# A minibinder against a Sulfuricella surface-adhesin protein E-like domain

The target was a surface-adhesin protein E-like domain-containing protein from Sulfuricella, and the starting design was a helical minibinder of 86 residues.

Target sequence: MNPMRSKLMQNVFRFHFGVAVLGMAAAFSAQAVDWAPVTQVGDSVREIDPSSIVGTAPVFTYTTRHVFGDLEYRVGRRGIKYLVISSKSDCRRQTTSRLTVDAYDENMSLVSKQTIQNPEETLVSPDSIEEAVLKFVCQPK

Starting design: DPEDDLREERQLITIIIILIEAIRRLRDDPDYEIPIRDFFAIIHFYDRYAGNARPGSGRRALIRFLERLLRIARRRLARVRRRRRQ

Predicted complex (target, then binder):
């Protein structure tokens, strides 16, 4: 899928590709993702894009985001407010794997991007944030 | 499943090493920032295991948050090792 000759981390870090759509995206941002809350721990909220849930049962891919409340993590002078995470889940096996993680600042400008080269499927732990997400994704619609 | 338990143990050992080093560096070096790859791994661990841990603002609060995660990781590792011995 992602060939070893194309290292995402090196390219993302070097070029800061988060600015590619600034001029035109401002006109389109009123059509942005309608994030639905899944769970909250303290002031940290986990949300999902319901329209991103695609695939053939029992296997789905989807996009979630972590909205940080009080956590202060910086890359240089930029604070990270959001992580947008794409994942693949198997509802029968009760597993998930993480595919990409993109970090954004408070203005939704991309700070860093990671594509997981060899995603590992793991069993979802009871009473975890991942379980709350899995239940949302796997519910009948 | 023995293979799942072995994989979980290895993953927990890896995150424990990341957490110990991050805590040490944050305490010892005021200019240290956690590398972004380690931060992503820490948040992945948080999502998998640590549903009620809360960070606060500032460097000292970040250290306390990581210390809470480390305690959770150590407890989980002990549980996994017990399961593998049975």
């Amino acid at each position: 899928m992602n060939p070893m000759r194309s290292k995402l981390m090196q390219n993302v870090f070097r070029f800061h590709f988060g600015v590619a759509v600034l001029g035109m995206a401002a006109a389109f941002s009123a059509q942005a993702v309608d994030w639905a809350p899944v769970t909250q721990v303290g002031d940290s909220v986990r949300e999902i894009d319901p329209s991103s849930i695609v695939g053939t049962a029992p296997v789905f891919t989807y996009t979630t985001r972590h909205v940080f409340g009080d956590l202060e993590y910086r890359v240089g002078r930029r604070g990270i407010k959001y992580l947008v995470i794409s994942s693949k889940s198997d509802c029968r096996r009760q597993t998930t794997s993480r595919l990409t993680v993109d970090a954004y600042d408070e203005n939704m400008s991309l700070v860093s991007k990671q594509t997981i080269q060899n995603p590992e499927e793991t069993l979802v732990s009871p009473d975890s944030i991942e379980e709350a997400v899995l239940k949302f994704v796997c519910q009948p619609k | 499943d023995p293979e799942d338990d072995l994989r979980e143990e290895r993953q927990l050992i890896t995150i424990i090493i990341i957490l110990i080093e991050a805590i040490r560096r944050l305490r010892d070096d005021p200019d240290y920032e956690i590398p972004i790859r380690d931060f992503f791994a820490i948040i992945h661990f948080y999502d998998r295991y640590a549903g009620n841990a809360r960070p606060g603002s500032g460097r000292r609060a970040l250290i306390r948050f990581l210390e809470r995660l480390l305690r959770i990781a150590r407890r989980r590792l002990a549980r996994v090792r017990r399961r593998r011995r049975q």

The binder's second helix lay across the target's strands and adjoining loops. Its I36, F39, F40 and I43 covered a largely hydrophobic patch that included target F68, L71, Y73, L83, V101 and A103. Farther along, binder D47 formed salt bridges with target R46 and R98. The first helix reached target E120 through R7 and Q11, and the binder's loops met the edges of the site.

All structures and binding effects described here came from computation, not from experiment. Each step made one substitution in the incumbent, the best design up to that point, and was compared with it.

## The second helix and the hydrophobic patch

Step 1 made R37Q in the second helix. Carrying it, the binder was predicted to attach about as firmly as before. Arginine had only grazed target Q114, and glutamine did likewise, so the positive charge apparently contributed little. The starting design remained the incumbent.

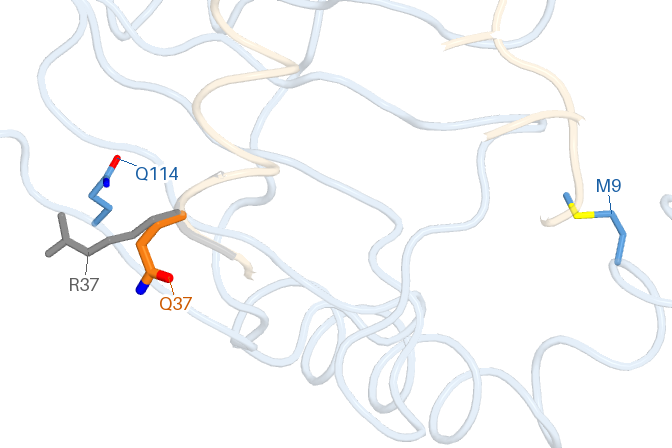
R37Q near target Q114 and M9, with the old side chain in gray, the new one in orange and target residues in blue. Throughout, dashed lines are the polar contacts of just the one model drawn; only those that persist from model to model count as bonds in the text.

Step 2 introduced I43L in the same helix, and the modelled binding was far worse. Isoleucine had rested against target F68 and L83, whereas leucine reached only F68. Binder F39 also lost L83, and a new salt bridge from binder R10 to target E120 did not compensate. The two isomers are similarly hydrophobic, so the likely problem was shape: leucine branches one carbon farther out. It was discarded.

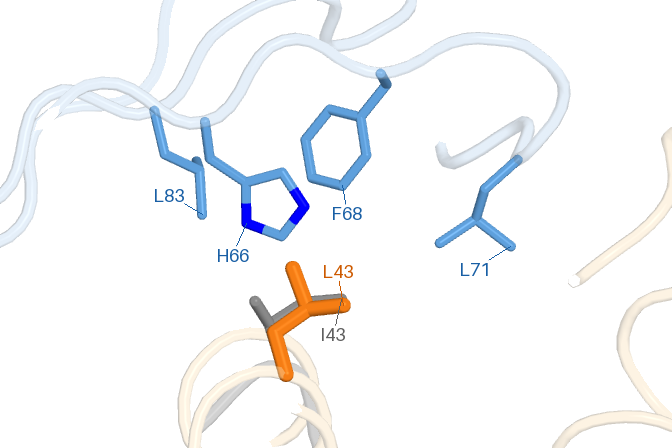
I43L among target H66, F68, L71 and L83.

Step 3 tried I43M. Judged against the incumbent, it conferred improved predicted binding. Methionine kept both target F68 and L83, probably because its flexible, unbranched chain could follow the surface between them. Elsewhere, binder E33 gained contact with target V75, binder F40 reached target S112, and binder S57 formed a backbone hydrogen bond with target D70. The gain may therefore have reflected better seating overall. This design became the incumbent.

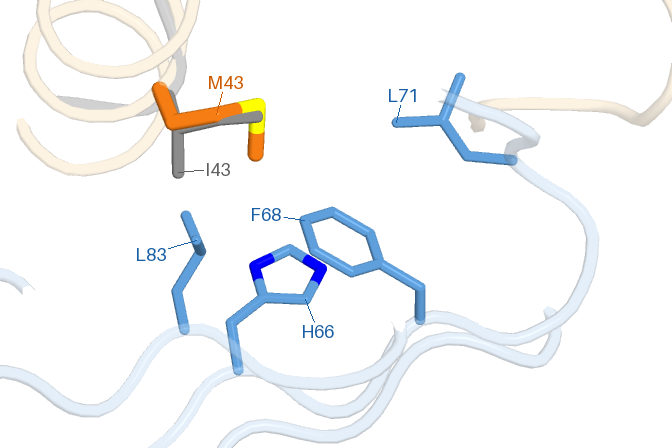
I43M with target H66, F68, L71 and L83.

## The second helix and the target's arginines

Step 4 made D47E, and the computed affinity declined relative to the incumbent. Glutamate preserved aspartate's salt bridges to target R46 and R98 and its backbone hydrogen bonds with target I129 and E130, even adding packing against I129. However, the links from binder E33 to target V75 and from binder S57 to target D70 disappeared. The extra methylene may have shifted the binder, although the local contacts did not explain the decline. D47 was retained.

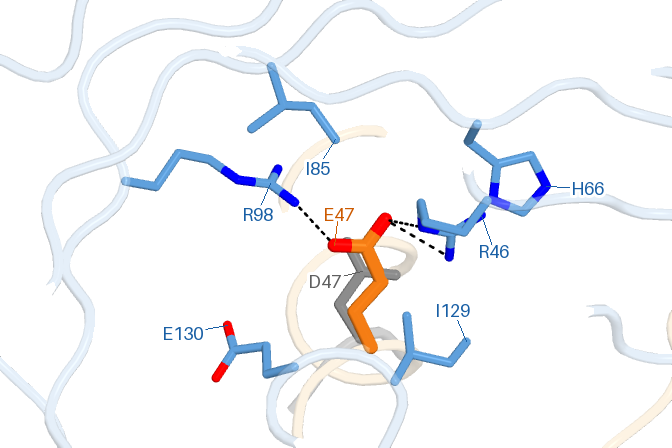
D47E beside target R46, R98, I129 and E130.

Step 5 tested D47N, with which the binder was expected to attach far less firmly. No reliable bound arrangement emerged, so its contacts could not be read. Asparagine is nearly the size of aspartate but is neutral and cannot form salt bridges with the target's arginines. Together with step 4, this suggested that the site needed both a negative charge and a short side chain. The substitution was rejected.

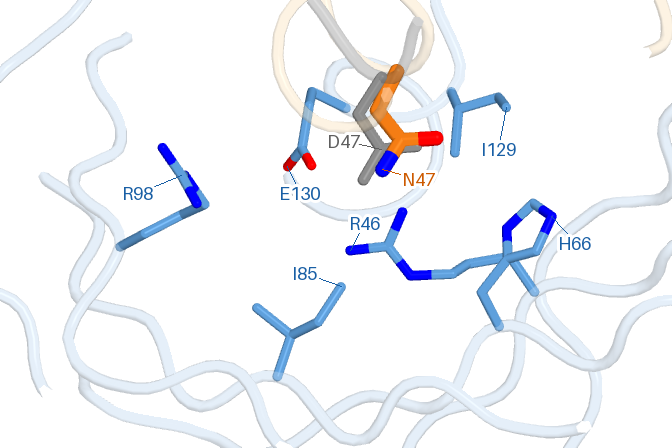
D47N with target R46, R98, I129 and E130.

## The loops flanking the second helix

Step 6 placed P55N in the loop after the second helix, and the model suggested much the same binding. Asparagine maintained proline's contact with target L71 and added a hydrogen bond to target S44, while binder L62 also reached L71. A new hydrogen bond can bring little net benefit when its partners must give up bonds to water. Proline stayed.

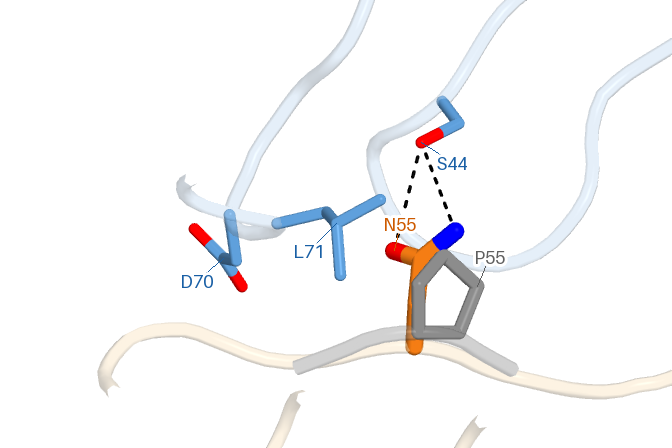
P55N near target S44, D70 and L71.

Step 7 reversed a charge in the loop before that helix with E33R. Against the incumbent, it conferred no clear change in predicted binding. Glutamate had touched target V75 and hydrogen-bonded to the backbone of target G76; arginine merely brushed target R74. The backbone bond between binder S57 and target D70 also went. These edge contacts seemed dispensable, but the incumbent was unchanged.

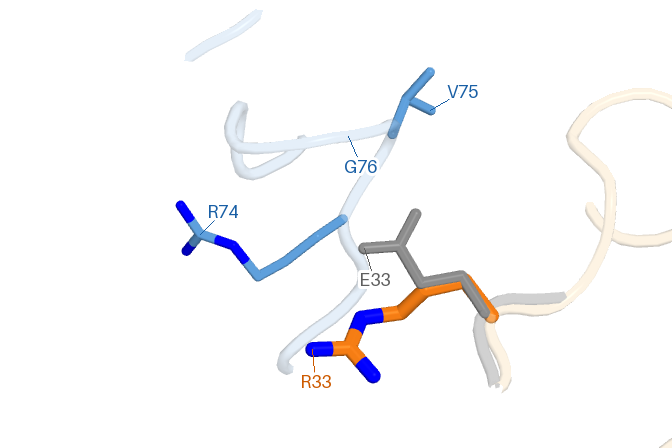
E33R beside target R74, V75 and G76.

## The strand face and the third helix

Step 8 enlarged an aromatic side chain in the second helix with F40W. In silico, affinity fell far below the incumbent's. Phenylalanine had lain against target L83, V101, A103, S112 and Q114. Tryptophan hydrogen-bonded to Q114 but lost A103 and S112. Binder F39 lost target L83, and target V75 exchanged binder E33 for I36. The indole was probably too broad to settle here without disturbing its neighbours, and it was not kept.

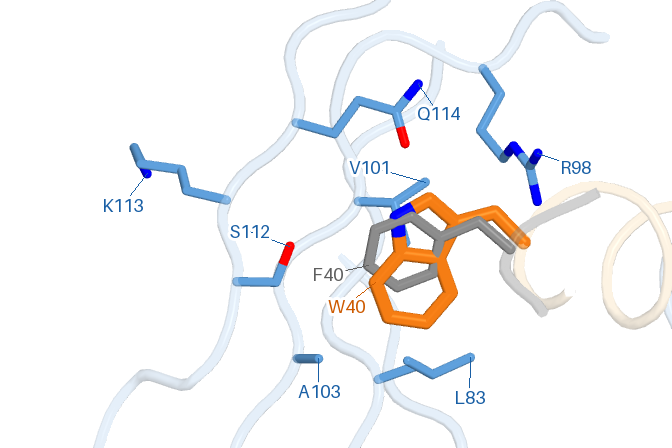
F40W against target L83, V101, A103, S112 and Q114.

Step 9 made R76I in the third helix, leaving the binder predicted to attach with about equal firmness. Arginine had been at the fringe of target S125, and isoleucine made no persistent contact. A hydrophobic side chain has little to offer without a surface to bury against. The incumbent stood.

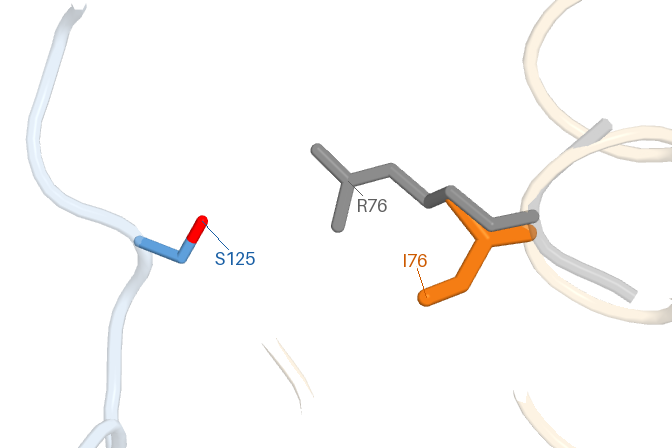
R76I near target S125.

## The first helix and the rim of the site

Step 10 put D4F near the start of the first helix, and the model indicated better binding. Aspartate had made no lasting contact, but phenylalanine lay along target E121, T122 and L123. Binder R7 also gained a hydrogen bond to the backbone of E121. The ring plausibly buried nonpolar parts of this loop, and removing a negative charge near target glutamates may have helped. The gain came despite losing the links from binder E33 to target V75 and binder S57 to target D70. The design with D4F and I43M became the incumbent.

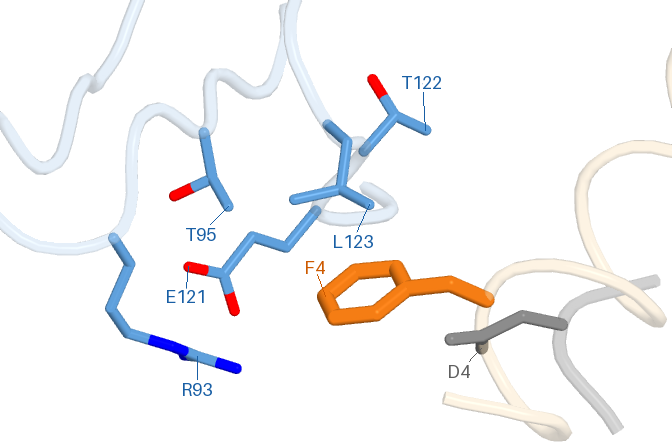
D4F alongside target E121, T122 and L123.

Step 11 made the loop substitution E33Q, which conferred no evident change in computed binding. In this incumbent, glutamate only skimmed target R74. Glutamine leaned against R74 and hydrogen-bonded to the backbone of target G76. With acidic, basic and neutral residues performing alike, the position appeared permissive. E33 stayed.

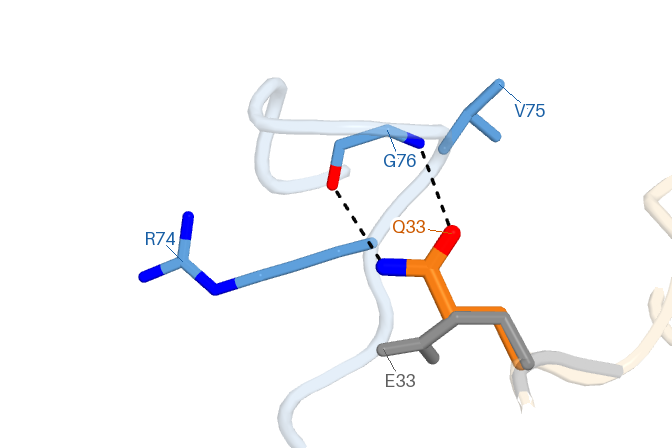
E33Q next to target R74, V75 and G76.

Step 12 introduced R7I in the first helix, and predicted affinity was on par with the incumbent's. Isoleucine still touched target E120 but gave up arginine's salt bridge to it and the hydrogen bond to the backbone of target E121. Such bonds may be worth little at a rim where water competes for them. The substitution was not adopted.

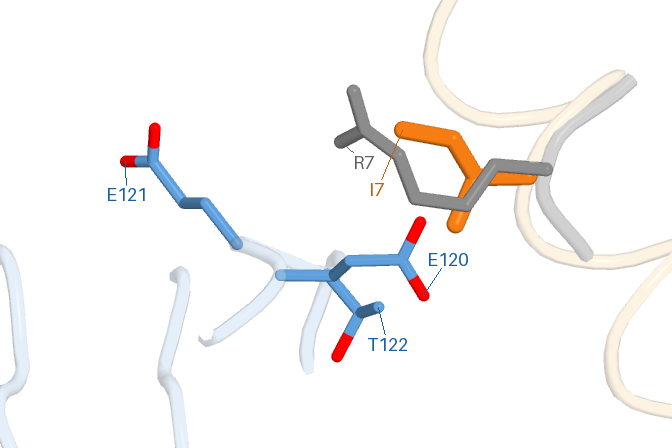
R7I facing target E120, E121 and T122.

## The target's strands and the neighbouring loops

Step 13 repeated R37Q, now with F4 present. The binder was again expected to attach about as firmly as the incumbent. This time glutamine hydrogen-bonded to target Q114, which arginine had scarcely reached. The agreement with step 1 suggested that this peripheral contact mattered little, and R37 remained.

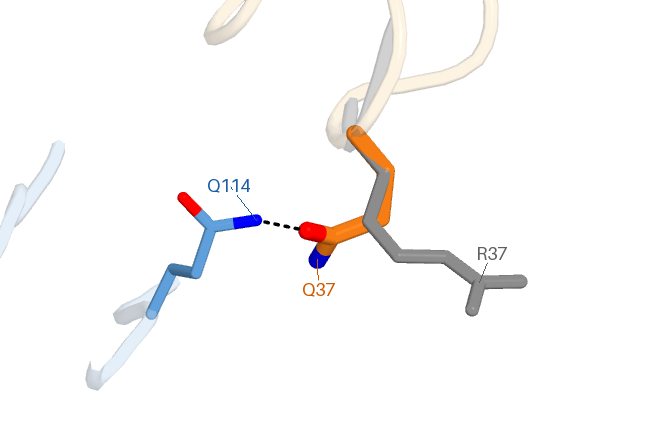
R37Q beside target Q114.

Step 14 tested F40Y, and the modelled binding was about the same. Tyrosine retained target L83, V101, A103 and Q114. It replaced packing against target S112 with hydrogen bonds to that residue and to the backbone of A103, while binder R54 settled against target G42. The site apparently accepted a ring of the same width, with the new bonds perhaps just repaying the cost of burying a hydroxyl. F40 was retained.

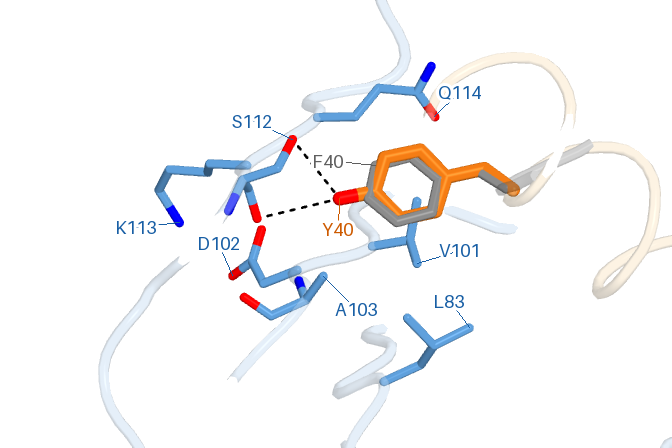
F40Y among target L83, V101, A103, S112 and Q114.

Step 15 made R54Y in the loop after the second helix. Judged against the incumbent, predicted binding was essentially unchanged. Arginine had lightly touched target V41 and G42; tyrosine nestled against target S44, F68 and L71 and hydrogen-bonded to target H66. Binder I36 also gained target S112. However, binder Y46, P55 and S57 lost target H66, L71 and D70, respectively. The ring seemed to trade existing contacts for new ones, and it was not carried forward.

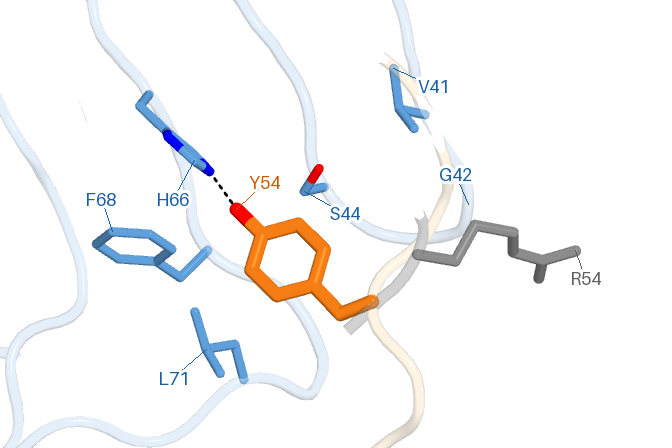
R54Y with target V41, G42, S44, H66, F68 and L71.

Step 16 tried F40W with F4 present, and the computed affinity declined. Tryptophan again lost target A103 and S112. Binder I36, F39 and Y46 lost their packing with target Y73, L83 and H66, respectively, although binder D47 gained some with target I129. The penalty was smaller than in step 8 but supported the same inference of excess bulk. Phenylalanine stayed.

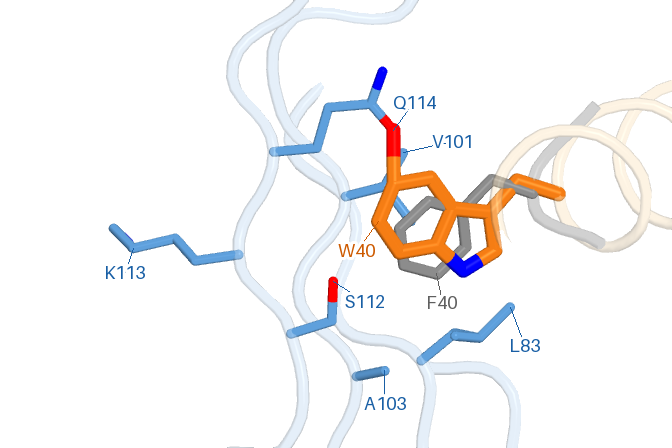
F40W beside target L83, V101, A103, S112 and Q114.

Step 17 placed R7L in the first helix, and the binder was predicted to hold about as firmly as before. Like isoleucine, leucine kept contact with target E120 while losing the salt bridge and the hydrogen bond to target E121. The position evidently tolerated either charged or aliphatic side chains, and the incumbent was unchanged.

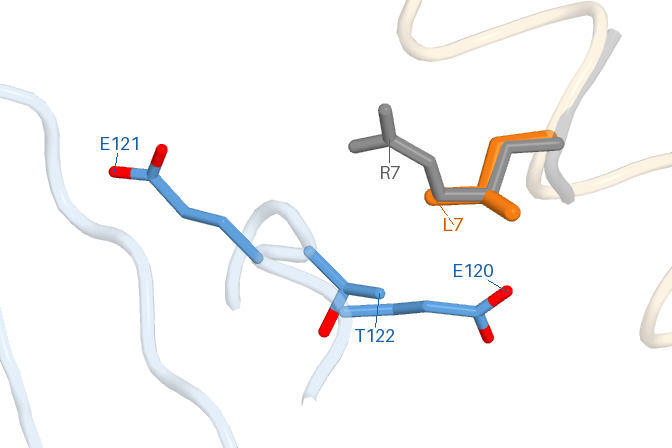
R7L near target E120, E121 and T122.

## What the target wants from a binder

The best design overall came from step 10 and carried D4F and I43M. Its interface was modelled with confidence, and it was predicted to bind better than the starting design.

Final design: DPEFDLREERQLITIIIILIEAIRRLRDDPDYEIPIRDFFAIMHFYDRYAGNARPGSGRRALIRFLERLLRIARRRLARVRRRRRQ

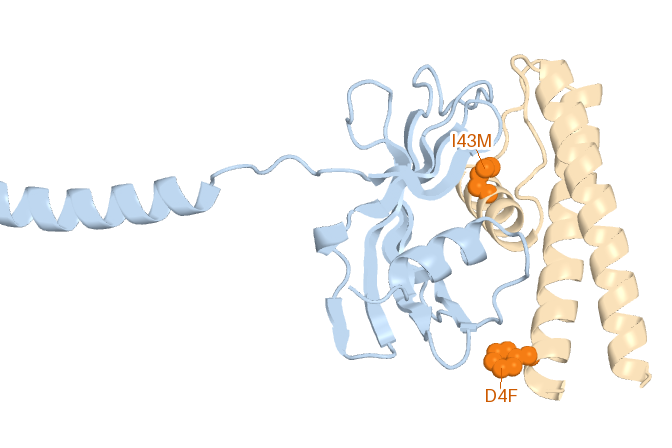
The whole final complex, with the target in pale blue, the binder in pale orange and the side chains that differ from the start as orange spheres.

The predictions favored a closely fitted second helix. At binder position 43 they preferred flexible methionine, lying against target F68, L71 and L83. Position 40 suited phenylalanine or tyrosine over target L83, V101 and A103, and position 47 called for aspartate's short, charged side chain between target R46 and R98. On the first helix, phenylalanine at position 4 extended the interface onto target E121, T122 and L123. Binder I36, F39, H44, Y46 and R48 also lined the interface but were never substituted, so their preferences remained unknown.

Binder positions 7, 33, 37, 54, 55 and 76 tolerated the substitutions tried, and extra hydrogen bonds there brought no clear predicted gain. The predictions favored avoiding leucine at 43, tryptophan at 40, and either lengthening or neutralizing the aspartate at 47.